Reading a nanobody's grip on a small secreted protein, one round at a time

The target is a small secreted protein from Diatrypaceae, a family of fungi.

Target sequence: MQFNTFTTAVLAALGLAAQAYGVTYELFTDANCQNKLTDLVIDPVSCATPSPGWSSMKLLGPGDDRTVTVYSVNNCGTPSAGSQQYAADYADCLGNFGFVANAAGLF

Starting nanobody, the binder: QVQLQESGGGLVQAGGSLRLSCAASGNIDLTANMGWYRQAPGKEREFVAAIFWGGSTDYADSVKGRFTISRDNAKNTVYLQMNSLKPEDTAVYYCASDAGNYWGQGTQVTVSS

Folding the sequences together gives this model.
Amino acid sequence: MQFNTFTTAVLAALGLAAQAYGVTYELFTDANCQNKLTDLVIDPVSCATPSPGWSSMKLLGPGDDRTVTVYSVNNCGTPSAGSQQYAADYADCLGNFGFVANAAGLF
Amino acid sequence: QVQLQESGGGLVQAGGSLRLSCAASGNIDLTANMGWYRQAPGKEREFVAAIFWGGSTDYADSVKGRFTISRDNAKNTVYLQMNSLKPEDTAVYYCASDAGNYWGQGTQVTVSS
């Protein structure tokens, strides 16, 4: 039985197409990805402000070579108030923000 | 509110160089993360390069080693130095900021073989 034929047609090539689309994260209220809040799609060059805030997040689905930024305030224009950047292809729990996040951007 | 204005596009031979500029106006504190996307005909808009608050940078794999992003905060301007240009770099290049979903109007870069 041959899985290789359709796995090579796979979404690895779709990494290029995913550049036009957002990246999805699971959001958690604790800092260790234990207590799920919701899923969040962060669109490219966009600022998502879900409520309530979150303290950790984990990539849901494929990532890519872009960067996600989380912010302590509910906008993406005041990074000096608190922000952290993470690679959007890191699959484990991101929980060391140093603040409760209230916005996220993808670049 | 923030407005972004690109300049520096044009026609260049393969192997050549161009430098794009993106001048930001308005409240500059809202443009902390800035960078470039590009769109070739018939293709989706794709990430090229970004410069972040604090000065770190990121690049698409297809441009690493050839393109360099930089920022001059005194001039509210982000630059994209594009070296060793290839025909596949032909696209409209958009300056952008995720601080408020801000996009410039785009500047055409055409690389002839």

Everything said here about structure or binding comes from computer prediction, and none of it has been measured. Residues are numbered sequentially along each chain.

Q: The starting nanobody is the first best design so far. In its CDR1, N33 hydrogen-bonds to the target's T69 and Y71. In CDR3, A96 packs against the target's V45 and F107, with S97 only grazing the same pair. Does combining N to L at position 33, A to E at position 96 and S to M at position 97 weaken the interaction between the binder and the target?

A: Yes, the predicted interaction weakens by a wide margin, and the starting design stays the best. The model no longer finds a trustworthy placement for the binder, so there are no new contacts to read. Leucine cannot make N33's hydrogen bonds, and E96 brings charge to a greasy spot. Either could be to blame, and the round cannot separate them.

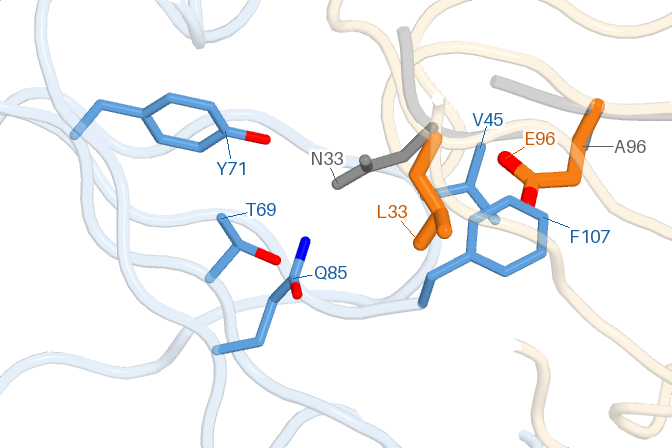
The swaps N to L at position 33 and A to E at position 96, near target residues V45, T69, Y71 and F107, with the old side chains in gray, the new ones in orange and the target in blue. Here and below, any dashes link polar atoms that lie close in one sampled model; the discussion ignores those that don't recur across predictions.

Q: The next round changes M to L at position 34, A to L at position 50 and N to F at position 101. M34, in CDR1, just brushes the target's F107, while A50, in CDR2, packs on it. N101, in CDR3, rests on the target's V45. In the computational model, do these swaps tighten or loosen the complex with the target?

A: They loosen it badly, by prediction, and the starting design is kept. Again the binder has no reliable modelled position. Two of the new side chains, L50 and F101, are much bulkier than the ones they replace, so crowding is a plausible cause, though not a proven one.

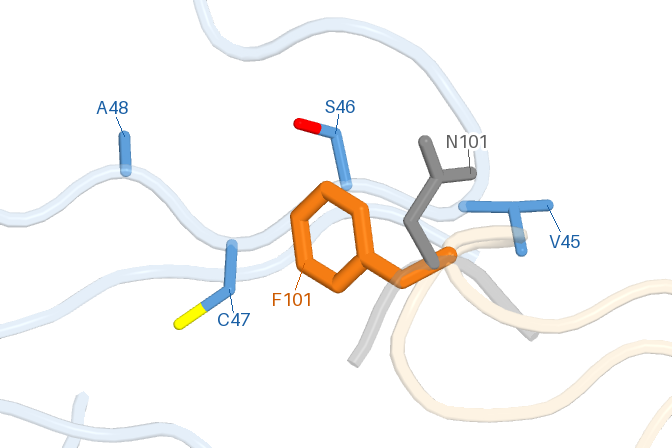
The swap N to F at position 101, near target residues V45, S46 and C47.

Q: Now the swaps are L to Q at position 30, F to Y at position 52 and W to K at position 53. L30, in CDR1, lies at the edge near the target's G77. In CDR2, F52 packs on the target's T67, Q85 and F107, and W53 covers P79 and S80. Gain, loss or no change from this trio?

A: Loss, and a large one in the prediction, so the best design so far is still the starting one. No dependable pose comes out. A likely contributor is W53, since lysine gives up a broad aromatic surface that suits the target's proline, but the other two swaps may share the blame.

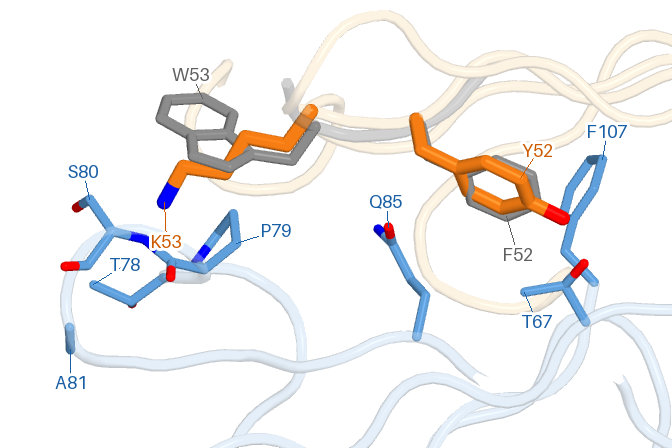
The swaps F to Y at position 52 and W to K at position 53, near target residues T67, P79, S80, Q85 and F107.

Q: Two CDR3 positions change together here: D to K at position 98 and N to T at position 101. D98 packs on the target's V45 and F107, and N101 on V45. Does the pair weaken the interaction between the binder and the target?

A: Yes, the model predicts a much weaker interaction, and neither swap is carried forward. The binder's placement becomes uncertain. Lysine reverses the charge at 98, which may not suit this part of the target, though T101 could also matter.

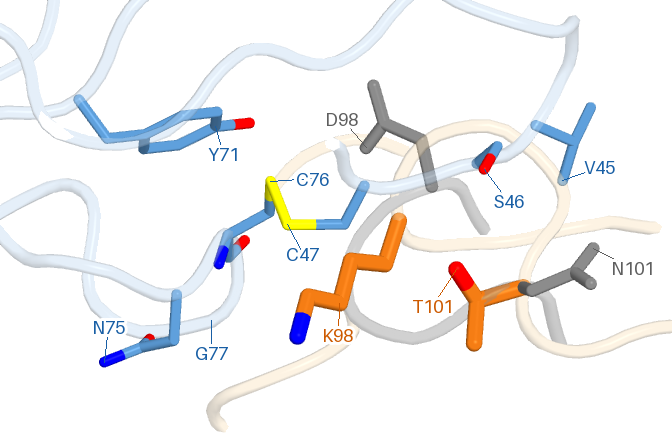
The swaps D to K at position 98 and N to T at position 101, near target residues V45, S46, Y71 and C76.

Q: D to K at position 98 returns, this time with N to G at position 101. The starting contacts are the same: D98 on the target's V45 and F107, N101 on V45. In the computational model, does this pairing tighten or loosen the complex with the target?

A: It loosens the complex severely, as predicted, and the starting design remains in place. The modelled pose is once more too uncertain to interpret. K98 is common to both failed pairs, which fits the idea that positive charge is unwelcome there, but neither round tests it alone.

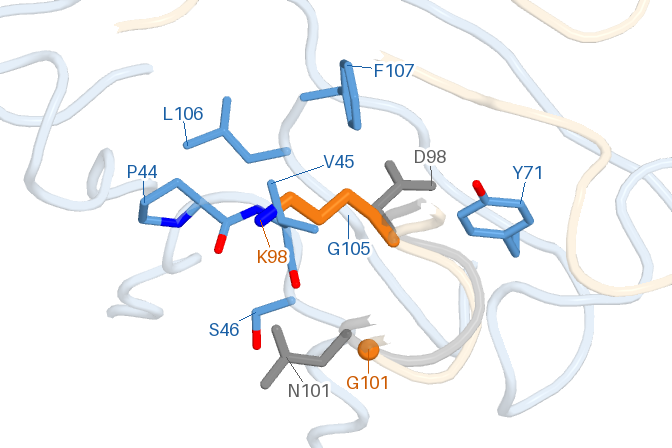
The swaps D to K at position 98 and N to G at position 101, near target residues V45, S46, Y71 and F107.

Q: This round joins S to T at position 56 with D to V at position 98. S56, in CDR2, has only a marginal touch on the target's Q85, whereas D98 packs on V45 and F107. Gain, loss or no change from the two swaps?

A: Loss, predicted to be large, and the best design so far does not change. The model offers no firm arrangement of the two chains. Threonine is a modest change from serine, so the removal of charge at 98 is the more likely problem, even though D98's neighbors include greasy residues.

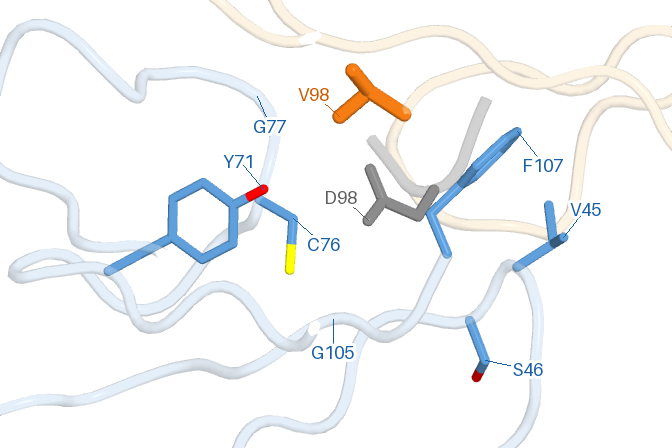
The swap D to V at position 98, near target residues V45, Y71, G105 and F107.

Q: Next come N to Y at position 33 and D to L at position 98. N33 supplies hydrogen bonds to the target's T69 and Y71, and D98 packs on V45 and F107. Do these swaps weaken the interaction between the binder and the target?

A: Yes, it is expected to be far weaker, and both swaps are dropped. The pose cannot be trusted. Tyrosine is much larger than asparagine and leucine has no charge, so either change could disturb the fit.

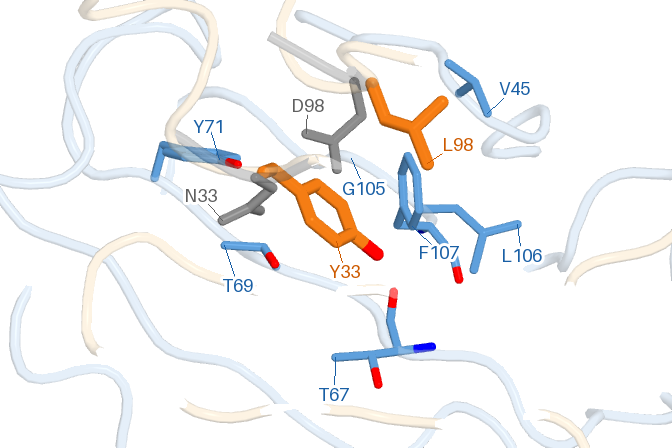
The swaps N to Y at position 33 and D to L at position 98, near target residues V45, T69, Y71 and F107.

Q: Three swaps arrive together: F to L at position 52, D to F at position 98 and Y to L at position 102. F52 packs on the target's T67, Q85 and F107, D98 on V45 and F107, and Y102, in CDR3, makes slight contact with V45. In the computational model, do they tighten or loosen the complex with the target?

A: They loosen it greatly in the prediction, leaving the starting design as the best. No clear interface survives in the model. The set removes aromatic rings at 52 and 102 and a charge at 98, and nothing here tells which loss counts most.

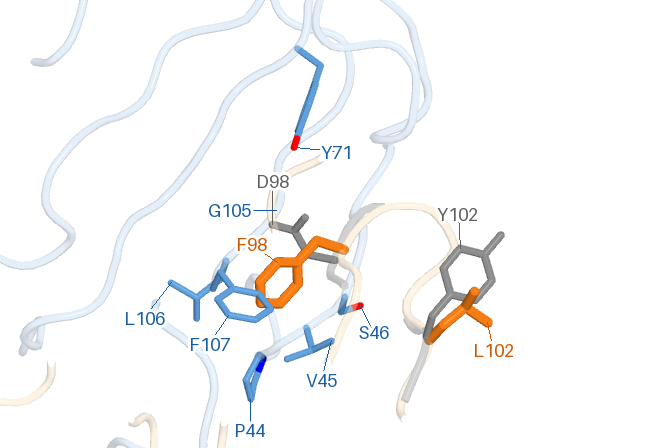
The swaps D to F at position 98 and Y to L at position 102, near target residues V45, S46, Y71 and F107.

Q: Position 98 is left alone in this round, which makes N to T at position 33, A to G at position 50 and F to V at position 52. N33 hydrogen-bonds to the target's T69 and Y71, A50 packs on F107, and F52 packs on T67, Q85 and F107. Gain, loss or no change?

A: Loss, again a large one by prediction, and none of the three is kept. The model cannot settle how the binder sits. All three new side chains are smaller than the old ones, so lost contact surface is a reasonable guess.

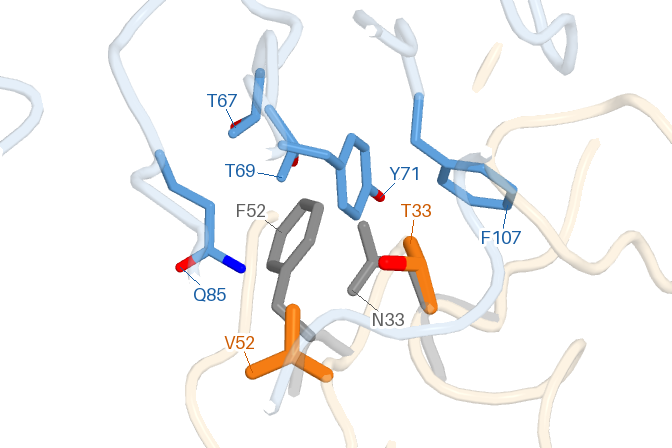
The swaps N to T at position 33 and F to V at position 52, near target residues T67, T69, Y71, Q85 and F107.

Q: Back in CDR3, the swaps are A to Q at position 99 and N to Y at position 101. A99 barely reaches the target's C76 and G77, and N101 packs on V45. Does the pair weaken the interaction between the binder and the target?

A: Yes, it is predicted to be weaker, plainly though not drastically, and the starting design is retained. This time there is a pose to read. Q99 packs on the target's C76 and hydrogen-bonds to its backbone, Y101 moves to S46, and the binder's Y37 loses its packing on P44. The gained contacts do not explain the poorer result; the loss at Y37 may be part of it.

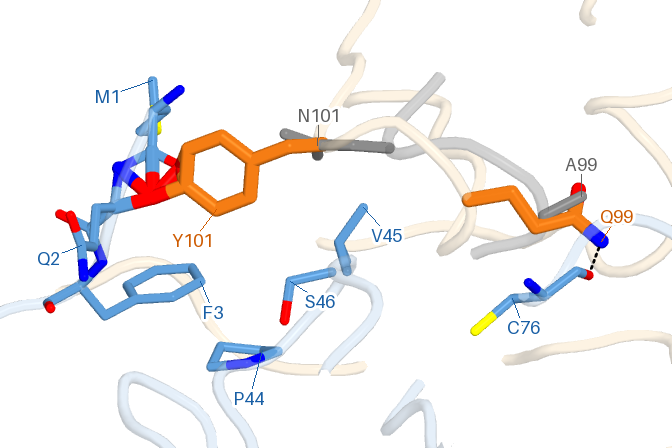
The swaps A to Q at position 99 and N to Y at position 101, near target residues P44, V45, S46 and C76.

Q: This round combines D to T at position 29, Y to F at position 59 and D to E at position 98. D29, in CDR1, skims the target's G77 and P79, and Y59, in CDR2, skims D65. D98 packs on V45 and F107. In the computational model, do the swaps tighten or loosen the complex with the target?

A: They tighten it, by a clear predicted margin, and all three are carried forward in a new best design so far. E98 now packs on the target's V45 and G105 and hydrogen-bonds to Y71 and to the backbone of L106. N101 also gains S46, while F52 gives up F107. T29 and F59 keep no steady target contact. Glutamate holds the same charge as aspartate on a longer side chain, which may help it reach these partners, but the gain belongs to the trio.

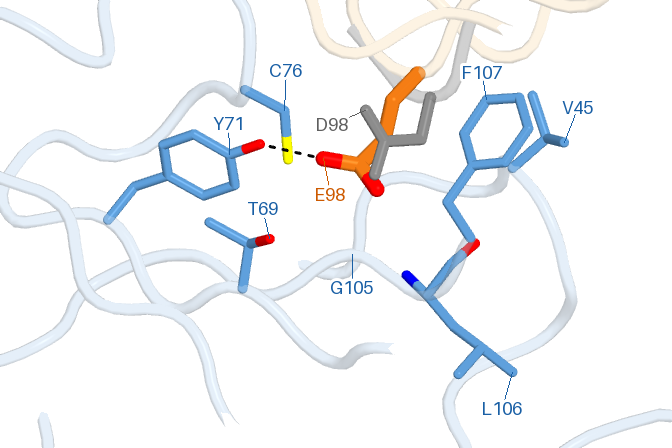
The swap D to E at position 98, near target residues V45, Y71, G105 and L106.

Q: From that new design, F to Y at position 52 joins E to S at position 98. F52 now packs on the target's T67 and Q85. E98 packs on V45 and G105 and hydrogen-bonds to Y71 and the backbone of L106. Gain, loss or no change?

A: Loss, and a heavy one in the model, so the design carrying T29, F59 and E98 stands. The binder's position is no longer well defined. Serine is short and uncharged, so it probably cannot replace E98's bonds, though Y52 may add to the damage.

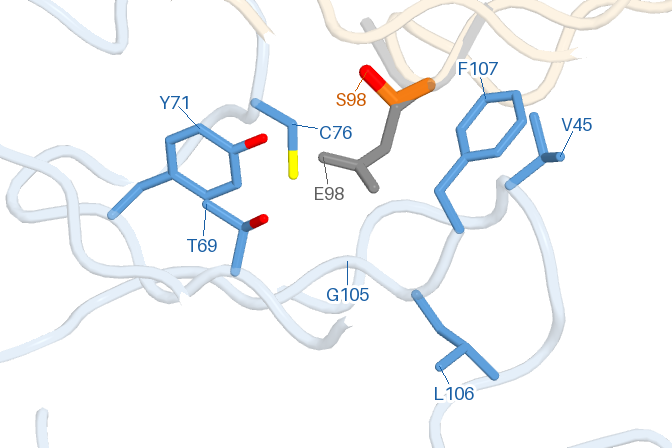
The swap E to S at position 98, near target residues V45, Y71, G105 and L106.

Q: Two CDR2 swaps follow: F to W at position 52 and D to N at position 58. F52 packs on the target's T67 and Q85, and D58 hydrogen-bonds to T67. Does this pair weaken the interaction between the binder and the target?

A: No, the predicted interaction tightens clearly, and both swaps join the best design so far. W52 packs on the target's Q85. N58 keeps its bond to T67 and adds one to the backbone of D65. Nearby, the binder's S56 now hydrogen-bonds to Q85, and the backbone of its D61 bonds to D65. Asparagine removes a negative charge close to the target's own acidic D65, which may ease repulsion, but W52's share is not isolated.

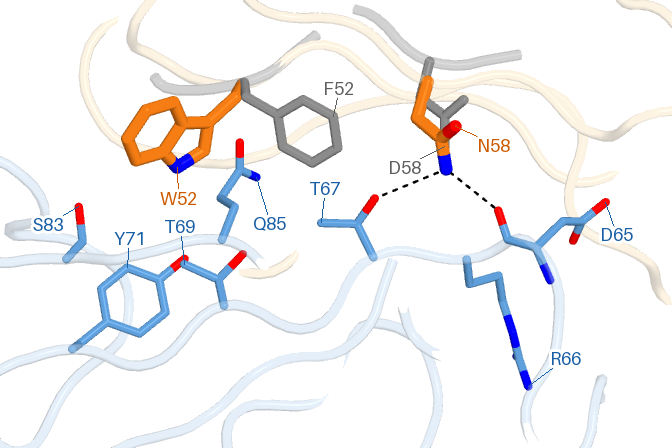
The swaps F to W at position 52 and D to N at position 58, near target residues D65, T67 and Q85.

Q: Here W to K at position 52 is paired with E to V at position 98. W52 packs on the target's Q85, and E98 holds V45, G105, Y71 and the backbone of L106. In the computational model, does the pair tighten or loosen the complex with the target?

A: It loosens the complex profoundly, according to the prediction, and W52 and E98 both stay. No solid pose remains. The pair discards an aromatic surface and a charged, hydrogen-bonding side chain, and either loss could hurt.

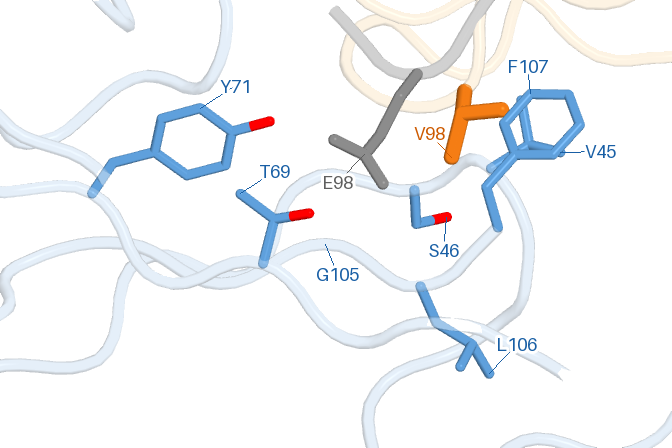
The swap E to V at position 98, near target residues V45, Y71, G105 and L106.

Q: E to D at position 98 is tried with A to N at position 99. E98 has the packing and hydrogen bonds just described, and A99 only grazes the target's C76 and G77. Gain, loss or no change?

A: Loss, of plain size in the prediction, and the best design so far is unchanged. D98 packs on the target's V45 and F107 but no longer hydrogen-bonds to Y71 or L106. N33 picks up F107, and N99 touches as lightly as A99 did. The shorter acid probably falls short of E98's partners, though N99 may also contribute.

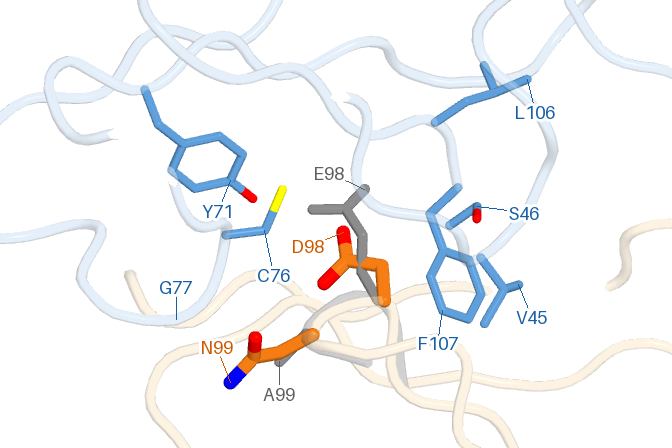
The swaps E to D at position 98 and A to N at position 99, near target residues V45, Y71, C76, L106 and F107.

Q: This trio is T to I at position 31, N to R at position 58 and E to A at position 98. T31, in CDR1, lightly touches the target's C76 to P79 stretch. N58 hydrogen-bonds to T67 and the backbone of D65, and E98 keeps its usual set. Does the trio weaken the interaction between the binder and the target?

A: Yes, the interaction is predicted to be plainly weaker, and all three swaps are set aside. A98 packs only on the target's F107. R58 keeps the D65 backbone bond but loses T67, packing on R66 instead, and I31 has no steady contact. N33 loses its bond to T69, and Y37 and E44 lose packing on P44 and Y21. New packing by A32 and N33 on P79, and by W52 on T67, does not make up for this. Alanine's inability to replace E98's hydrogen bonds is a likely factor.

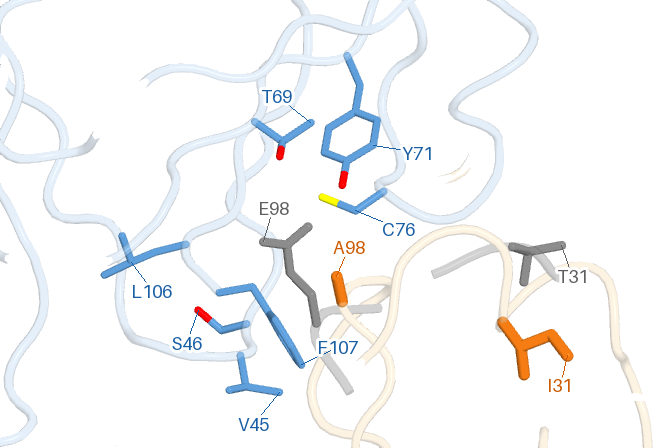
The swaps T to I at position 31 and E to A at position 98, near target residues V45, Y71, C76, L106 and F107.

Q: N to H at position 33 now meets W to Y at position 52. N33 hydrogen-bonds to the target's T69, and W52 packs on Q85. In the computational model, do these swaps tighten or loosen the complex with the target?

A: They loosen it, and by a large predicted margin, so N33 and W52 are kept. Yet the new residues look busy. H33 bonds to and packs on the target's T69, while Y52 packs on T67 and F107 and hydrogen-bonds to T67 and the backbone of F107. Elsewhere, S56 loses Q85, N58 loses T67 and D61 loses D65. Those losses may matter, but the contacts alone do not account for so large a drop.

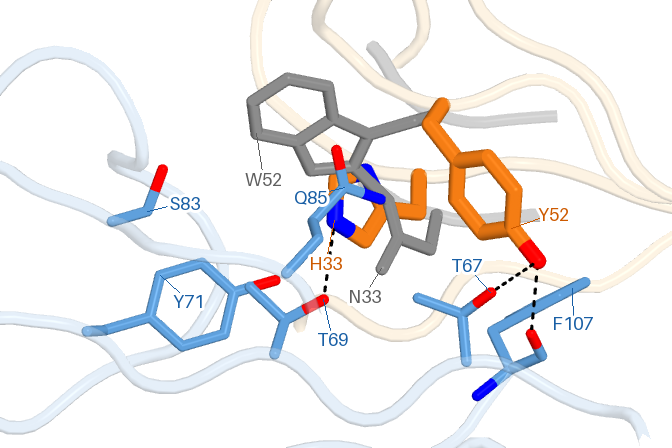
The swaps N to H at position 33 and W to Y at position 52, near target residues T67, T69, Q85 and F107.

The overall best is therefore the design with T29, W52, N58, F59 and E98, predicted to be far better than the start.

Final nanobody: QVQLQESGGGLVQAGGSLRLSCAASGNITLTANMGWYRQAPGKEREFVAAIWWGGSTNFADSVKGRFTISRDNAKNTVYLQMNSLKPEDTAVYYCASEAGNYWGQGTQVTVSS

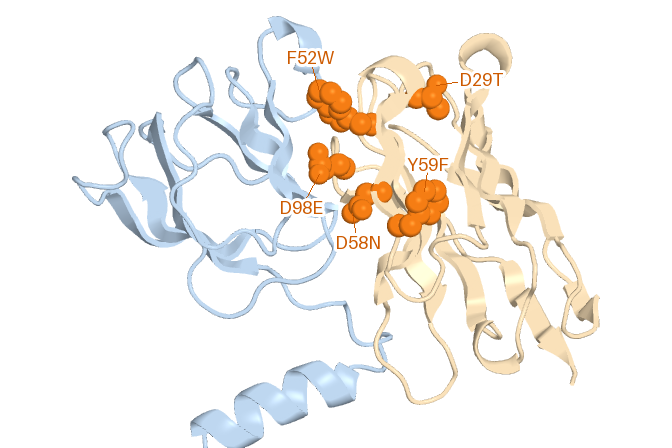
The whole final complex, with the target in pale blue, the binder in pale orange and the side chains that differ from the start as orange spheres.

What does this target want from a binder? The predictions favor a long, negatively charged side chain at position 98, where glutamate meets V45, Y71, G105 and L106. Aspartate does less well, and lysine, serine, alanine and the greasy replacements all appear in losing rounds, though always with partners. At position 52, tryptophan is favored over phenylalanine in a winning pair. Tyrosine there loses in every round that includes it, so an aromatic ring alone is not enough.

At position 58, a neutral, polar asparagine suits the stretch from D65 to T67, and extra negative charge beside D65 is best avoided. N33 is worth keeping for its hydrogen bond to T69, as leucine, tyrosine, threonine and histidine all sit in losing sets. The same caution covers small A50 against F107, broad W53 over P79 and S80, and N101 beside V45 and S46. The framework residues Y37, F47 and W103 add packing around V45, R66 and F107, but no round tests them directly.

Finally, new contacts are no guarantee. Swaps at 99 and 101, and later at 33 and 52, add contacts and still lose, so the predictions favor protecting the whole network over adding to one spot.